The site on this target, a DUF1937 domain-containing protein from a viral metagenome, posed a problem of mixed chemistry. Its largely helical surface set acidic and basic side chains among tyrosines and leucines, so a binder had to cover nonpolar patches without leaving nearby charges buried and unpaired.

Target sequence: MEKTSEITYLASVYFSPDWKVKEHRYNLACQACNFLIRDENIMVFSPIVHWHHVSVRFGIPGDYQTWKEYNGRMIELLSSFTILLTNDWEESKGGADELEYAQLLGKPIKTLKHLKNNKFKLLD

The starting binder was a 123-residue nanobody (VHH): QVQLVESGGGLVQAGGSLRLSCAASGAISSLFAMTWFRQAPGKEREFVAAVAWRVGSTTYLPSVKGRFTISRDNAKNTVYLQMSSLKPEDTAVYYCGGSLSYSARRVESIDYWGQGTQVTVSS

Here is the predicted structure of the unmutated complex.
């Protein structure tokens, strides 16, 4: 019998043609994961945190089309879906599509709000 | 590389029932969702119901929820739309759509379309 542990899929904005913006978004995702793990005791998977270094090091495109199959399967497998809500969340077409998929799958949806000074608040 | 074929449309009295079928063939392993849309005369295509291709979870247009049921037969690669308590305003051409992306509710997100099947509900 599998031990019950919820693992959330963290959706966050990532892709930009500007590498400095991508690095910033990667770092925010890392900080969000740290908050979820340490302050909320929530197991989390972020495709950005997981793949960013590999993508940059080997030149794998960081765009939605390249990763959608992988990320879609992770959304199917994981227990819930958490939005990292940053000021630029609305720029992410991929994030909106991922949210729609999570809703179709009936996943619990949570929002992790990014606040000033890199603080976070998990909303219901 | 995905082909979709609808069937099951027809003429039915208000309050009646119909079951639409959408048979999928080709490279169907890449689908995330199958969706029914409908288009009434003079109107744009509107979302009716979707099923997650791999998981079977469903979602509905609020006005059809409780009257329509979307389901999937894994063995036949076929999606059904069971329509009951039909109303004249349900009259439309019903289209089956297949999505290679996560978005299943918007017309622009549908990668493959069937030819459509006419449903006419008389009063």
């Amino acid at each position: 019998m599998e031990k019950t542990s919820e693992i959330t899929y963290l959706a966050s904005v990532y892709f930009s043609p500007d590498w400095k913006v991508k690095e910033h978004r990667y770092n925010l995702a890392c900080q969000a994961c740290n908050f979820l793990i340490r302050d909320e005791n929530i197991m989390v998977f972020s495709p950005i945190v997981h793949w960013h270094h590999v993508s940059v090091r080997f030149g794998i495109p960081g765009d939605y089309q390249t990763w959608k199959e992988y990320n879609g399967r992770m959304i199917e497998l994981l227990s819930s879906f958490t939005i990292l809500l940053t000021n630029d969340w609305e720029e992410s077409k991929g994030g909106a599509d991922e949210l729609e998929y999570a809703q179709l799958l009936g996943k619990p949806i949570k929002t992790l709000k990014h606040l000033k000074n890199n603080k976070f608040k998990l909303l219901d | 590389q995905v082909q979709l074929v609808e069937s099951g449309g027809g003429l039915v009295q208000a309050g009646g029932s119909l079951r639409l079928s959408c048979a999928a063939s080709g490279a169907i392993s890449s689908l995330f969702a199958m969706t029914w849309f409908r288009q009434a005369p003079g109107k744009e295509r509107e979302f009716v119901a979707a099923v997650a291709w791999r998981v079977g979870s469903t979602t509905y247009l609020p006005s059809v929820k409780g009257r329509f049921t979307i389901s999937r037969d894994n063995a036949k690669n076929t999606v059904y739309l069971q329509m009951s308590s039909l109303k004249p305003e349900d009259t439309a051409v019903y289209y089956c759509g297949g999505s290679l992306s996560y978005s299943a509710r918007r017309v622009e997100s549908i990668d493959y379309w069937g030819q459509g099947t006419q449903v006419t509900v008389s009063s």

Residues are numbered sequentially along each chain, not by an antibody scheme. All structures and effects on binding were computed, and none was measured. Each mutant carried one replacement in the binder and was compared with the incumbent, the best design up to that point.

## Ala50Lys

Ala50, in CDR2, only grazed the target's Leu104. The Ala50Lys mutant was classified as affinity-reducing in the prediction and was set aside. It could not be placed reliably on the target, so its contacts were unknown. A long, charged side chain may have been hard to accommodate beside a nonpolar leucine.

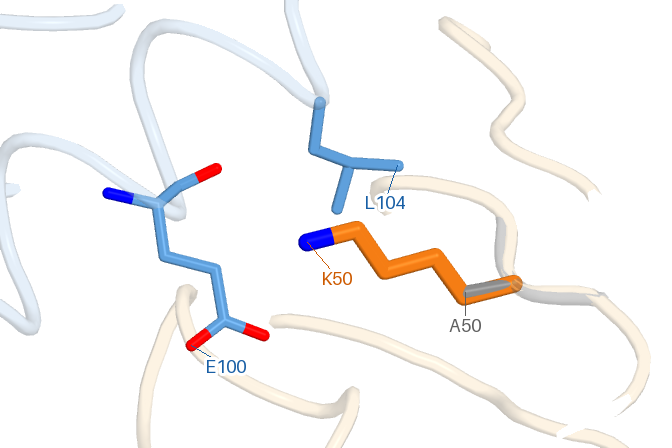
Ala50Lys laid onto the earlier design's pose near Glu100 and Leu104, with the old side chain gray, the new one orange and target residues blue. Throughout, dashed lines are the polar contacts of just the one model drawn; the text follows the consensus of the predictions, so the two can differ.

## Ala104Tyr

The binder's Ala104, in CDR3, hydrogen-bonded through its backbone to the target's Glu100. Basically, Ala104Tyr pushed predicted binding upward, and the mutant became the incumbent. The tyrosine kept that bond and lay against the target's Glu100 and Leu104, while the binder's Ser57 gained a hydrogen bond to the Leu104 backbone. The ring probably covered surface that a methyl group could not reach.

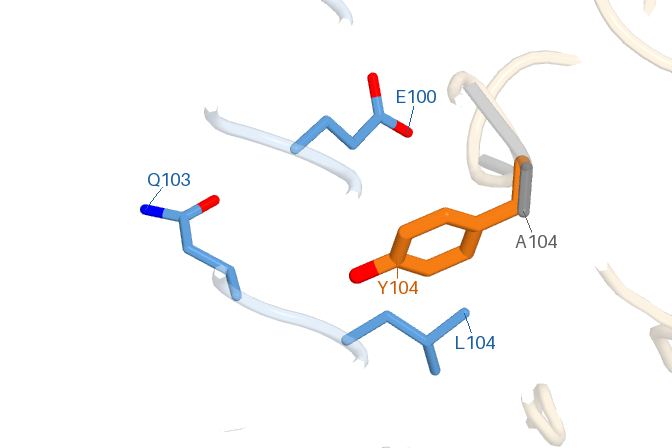
Ala104Tyr with the target's Glu100, Gln103 and Leu104.

## Leu100Tyr

The binder's Leu100, in CDR3, met the target through a backbone hydrogen bond to Lys68. Modelled against the target, Leu100Tyr showed a loss in affinity and was dropped. The backbone bond remained and the ring found no new partner, so the contacts did not explain the loss.

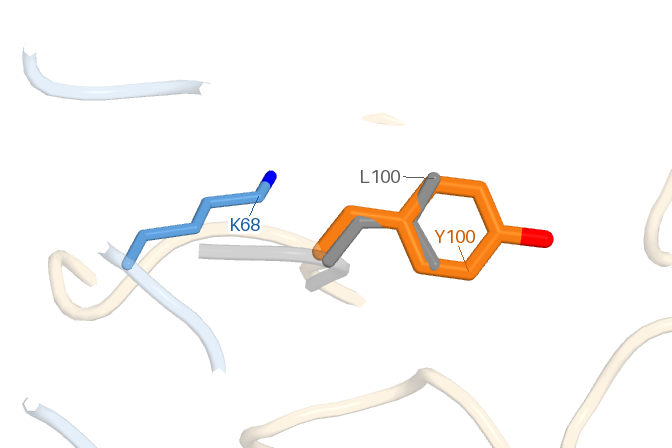
Leu100Tyr with the target's Lys68.

## Arg106Lys

Arg106, in CDR3, sat near the target's Lys93, another positive charge. The prediction classified Arg106Lys as affinity-neutral, and the incumbent stayed. The lysine made no lasting contact with the target. Any relief from repulsion was apparently too small to matter, and the replacement left the loop's charge unchanged.

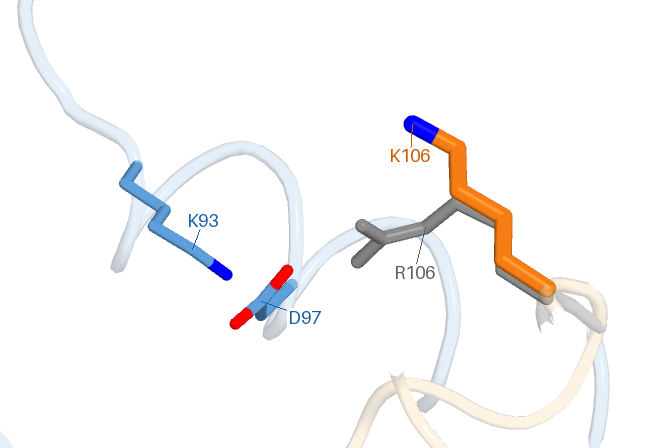
Arg106Lys with the target's Lys93 and Asp97.

## Ser101Asn

Ser101, in CDR3, made only glancing contact with the target's Tyr64 and Lys68. Ser101Asn moved computed binding upward and joined Ala104Tyr in the incumbent. The asparagine formed hydrogen bonds to the target's Gln65 and Lys68. Its amide, which can both donate and accept such bonds, probably reached polar partners that were too distant for the shorter serine.

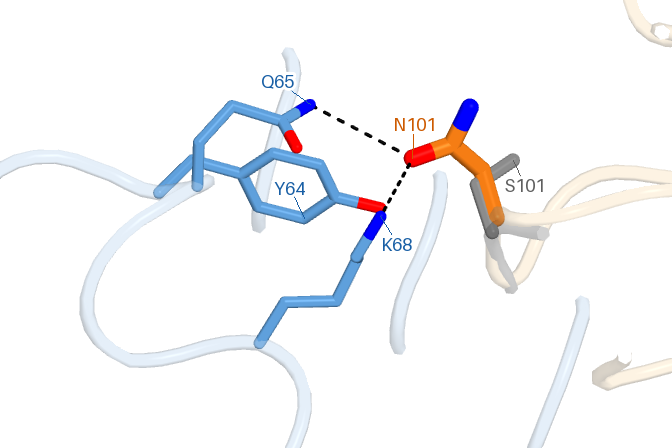
Ser101Asn with the target's Tyr64, Gln65 and Lys68.

## Val55Phe

Val55, in CDR2, rested against the target's Glu76 and Leu105. The Val55Phe variant showed a large loss in predicted affinity and was discarded. The phenylalanine still touched Leu105 but no longer met Glu76. Although both side chains are nonpolar, the broad ring presumably fitted poorly where the compact valine had reached both neighbours.

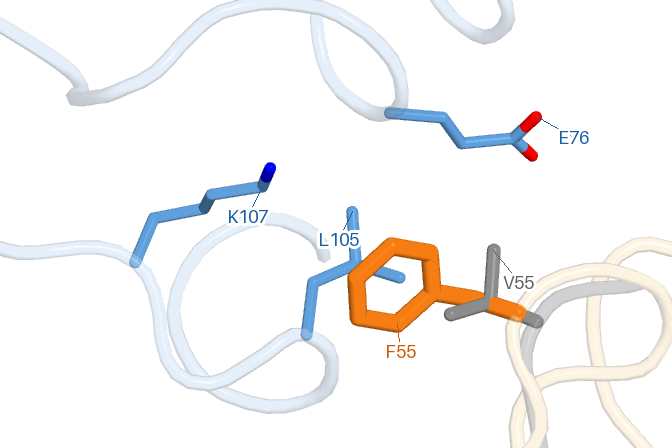
Val55Phe with the target's Glu76, Leu105 and Lys107.

## Ser103Thr

Ser103, in CDR3, hydrogen-bonded to the target's Glu100. Ser103Thr was classified as affinity-enhancing in the model and was carried forward with Ala104Tyr and Ser101Asn. The hydrogen bond was no longer seen, and the threonine instead nestled against the target's Asp97 and Glu100. The closer fit offered by its extra methyl group may have outweighed a bond for which water could compete.

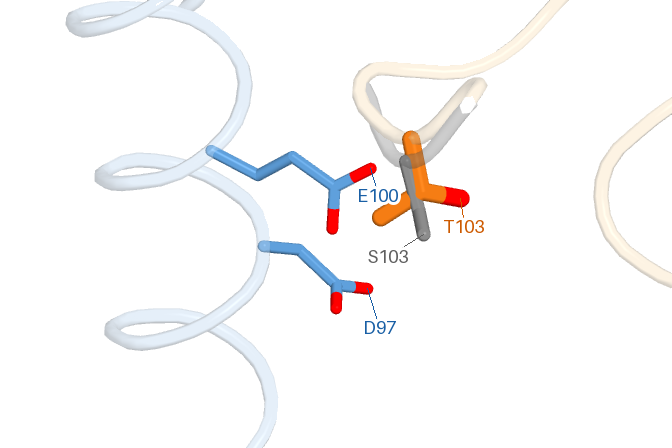
Ser103Thr with the target's Asp97 and Glu100.

## Asp111Ser

Asp111, in CDR3, had no persistent contact with the target. Basically, Asp111Ser pushed predicted binding nowhere, and it was not kept. The serine also stayed clear of the target. Removing a negative charge this far from the interface seemed to matter little.

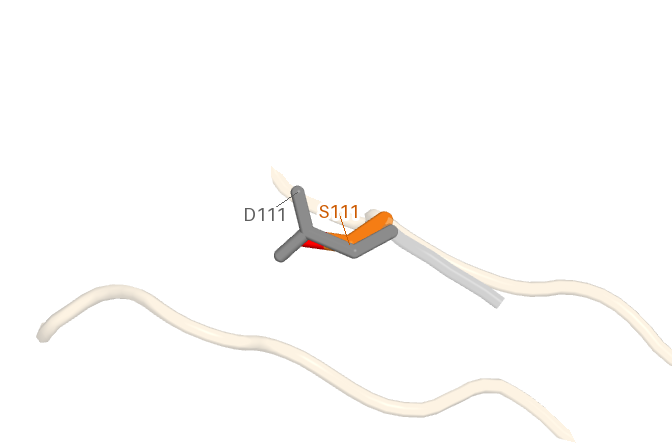
Asp111Ser, with no target residue close enough to be drawn.

## Tyr104Thr

The incumbent's Tyr104 lay against the target's Glu100 and Leu104 and bonded to Glu100 through its backbone. Tyr104Thr gave a large loss in computed affinity, so the tyrosine stayed. Threonine retained only the backbone bond. The binder's Ser57 switched its hydrogen bond from the backbone of Leu104 to that of Leu105, and a salt bridge that the binder's Arg106 had by then formed with Glu100 disappeared. As with alanine, the side chain seemed too short to cover this patch, and the ring may also have steadied neighbouring contacts.

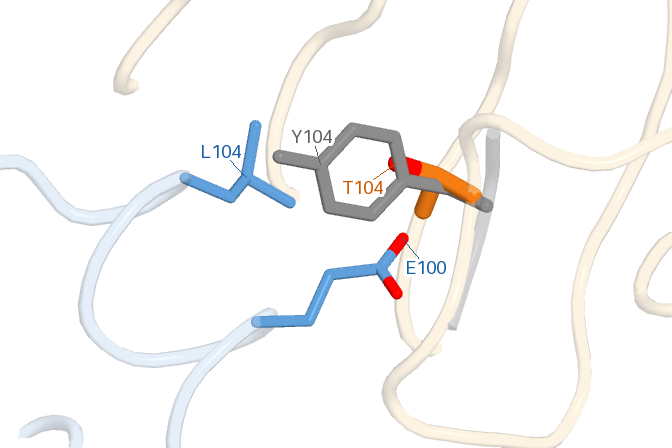
Tyr104Thr with the target's Glu100 and Leu104.

## Ala52Trp

Ala52, in CDR2, sat against the target's Leu104. The prediction classed Ala52Trp as strongly affinity-reducing, and the incumbent stood. No dependable binding arrangement emerged for the mutant. Since a methyl group already reached the target here, there was probably no room for an indole.

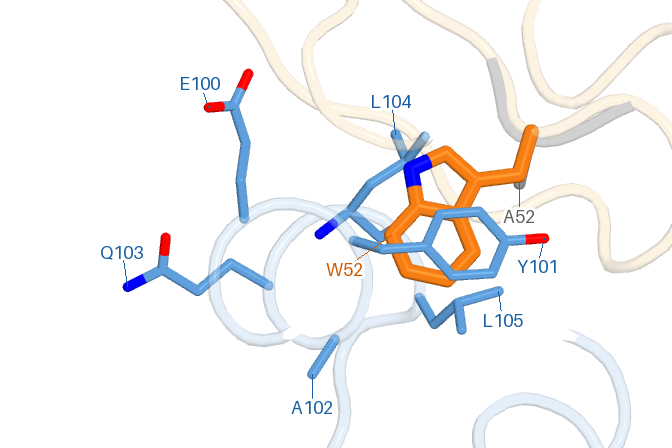
Ala52Trp laid onto the earlier design's pose, with the target's Glu100 through Leu105.

## Leu100Lys

The binder's Leu100 still made its backbone hydrogen bond to the target's Lys68. Leu100Lys left modelled binding essentially where it was and was not adopted. The lysine preserved the bond and added nothing. Leucine, lysine and tyrosine thus all made the same contact, and the poorer result with tyrosine might have reflected how a rigid ring sat within the loop.

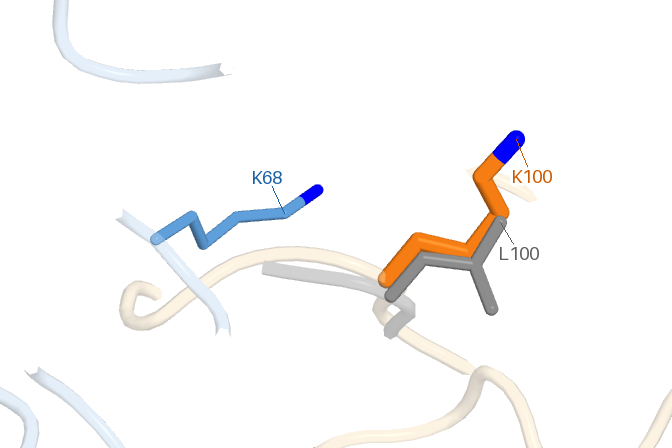
Leu100Lys with the target's Lys68.

## Val55Gly

The binder's Val55 remained in contact with the target's Glu76 and Leu105. Evaluated against the target, Val55Gly showed a large predicted loss in affinity and was rejected. Glycine held neither contact, and the interface rearranged. The binder's Phe32 left Lys68 and gained contact with Gly72 and Arg73, and its Ser30 formed a backbone hydrogen bond to Arg73. Its Arg54 no longer lay against Arg73, and its Leu100 lost the bond to Lys68. Together with the phenylalanine result, this suggested that a side chain of about valine's size helped seat the whole binder.

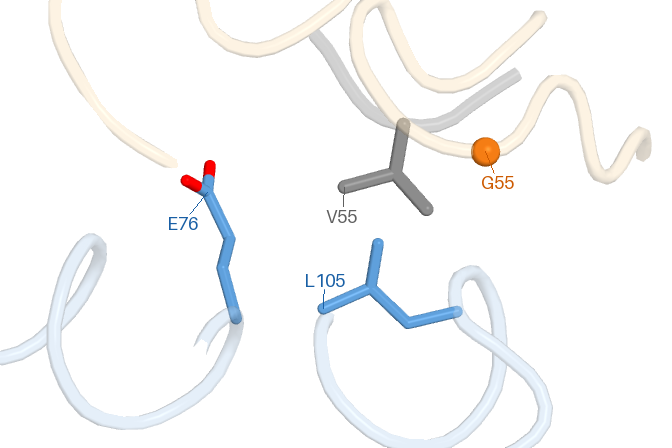
Val55Gly with the target's Glu76 and Leu105.

## Ala33Gln

Ala33, in CDR1, just brushed the target's Leu104. Ala33Gln was predicted to be strongly affinity-reducing and went no further. The glutamine pressed against Leu104, while the binder's Ser57 lost its hydrogen bond to that residue's backbone. The longer, polar side chain probably crowded the leucine and disturbed the neighbouring fit, so added contact did not mean improvement.

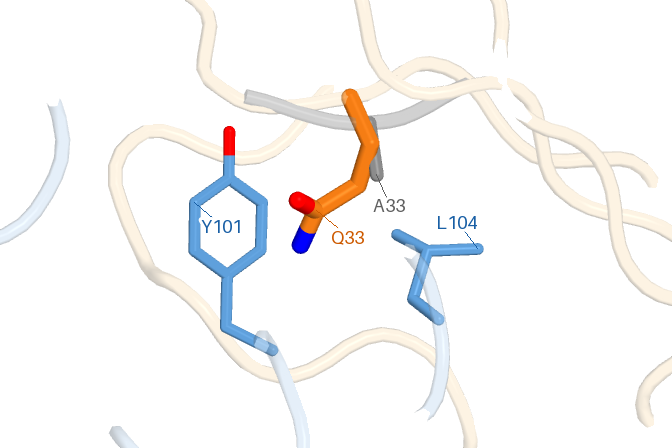
Ala33Gln with the target's Tyr101 and Leu104.

## Tyr102Phe

Tyr102, in CDR3, lay among the target's Tyr64, Lys68, Gly72, Asp97, Glu98 and Tyr101. It hydrogen-bonded to the backbones of Lys68 and Gly72, and through its own backbone to Tyr64. Basically, Tyr102Phe moved predicted binding neither way, and tyrosine was retained. Phenylalanine lost those hydrogen bonds but kept the surrounding contacts and also touched the target's Asn71. The ring therefore seemed to do most of the work, with the hydroxyl's bonds perhaps only repaying the cost of taking it out of water.

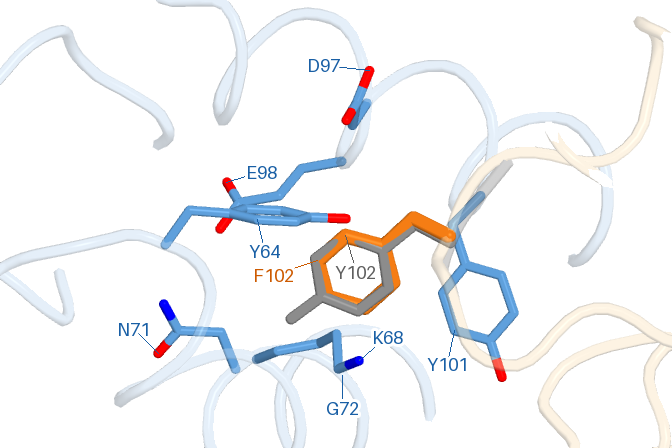
Tyr102Phe with the target's Tyr64, Lys68, Asn71, Gly72, Asp97, Glu98 and Tyr101.

## Ser57Thr

Ser57, in CDR2, hydrogen-bonded to the backbone of the target's Leu104 and leaned on Leu105. The Ser57Thr variant showed no appreciable change in computed affinity and did not displace the incumbent. Threonine reproduced both interactions. The shared hydroxyl was probably the useful feature, and the added methyl group found nothing new to touch.

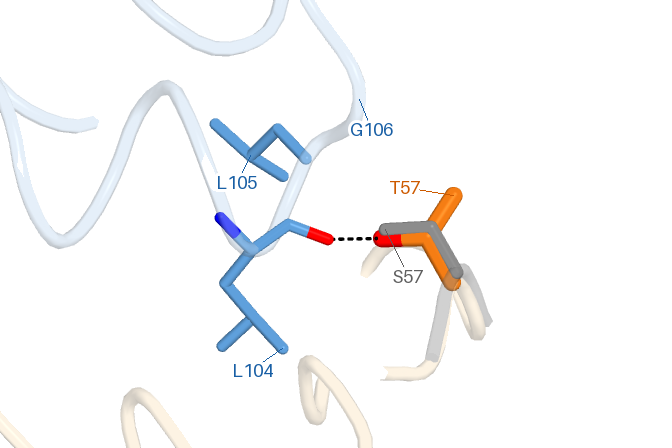
Ser57Thr with the target's Leu104, Leu105 and Gly106.

## The resulting design

The best design overall was Ser101Asn/Ser103Thr/Ala104Tyr. Its predicted binding was far better than that of the starting nanobody, although the modelled interface was only moderately certain.

Final sequence: QVQLVESGGGLVQAGGSLRLSCAASGAISSLFAMTWFRQAPGKEREFVAAVAWRVGSTTYLPSVKGRFTISRDNAKNTVYLQMSSLKPEDTAVYYCGGSLNYTYRRVESIDYWGQGTQVTVSS

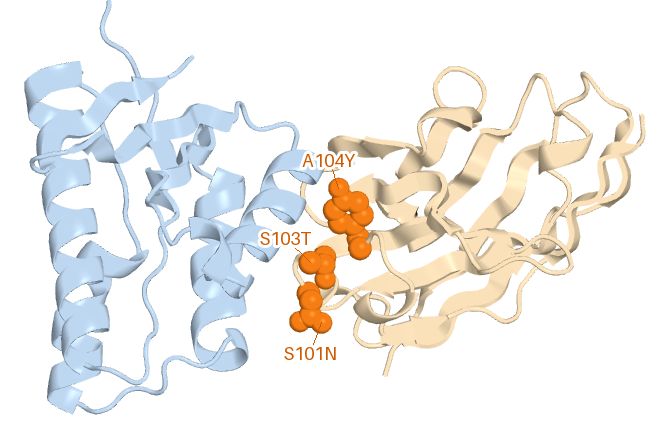
The whole final complex, with the target pale blue, the binder pale orange and the side chains that differ from the start as orange spheres.

## What the target favored

The predictions favored a CDR3 that fitted closely along the target's helices. At binder position 102, either tyrosine or phenylalanine served among the target's Tyr64, Lys68 and Tyr101. Asparagine was preferred to serine at 101, where its bond to Lys68 persisted in the final model, though the one to Gln65 did not. Threonine was preferred at 103, against Asp97 and Glu100, and tyrosine at 104, across Glu100 and Leu104. The target's Glu100 also held the backbones of binder residues 104 and 105 and formed a salt bridge with Arg106.

Around the target's Leu104 and Leu105, the predictions favored compact side chains in CDR1 and CDR2: alanine at binder positions 33, 50 and 52, valine at 55, and serine or threonine at 57. The binder's Phe32, against Lys68, Glu69 and Tyr101, its Arg54, paired with Glu76, and its Thr59, against Leu104, also contributed contacts but were never varied.

The changes to avoid, by these predictions, were long or bulky replacements for those alanines, a much larger or smaller residue at 55, a short side chain at 104 and tyrosine at 100.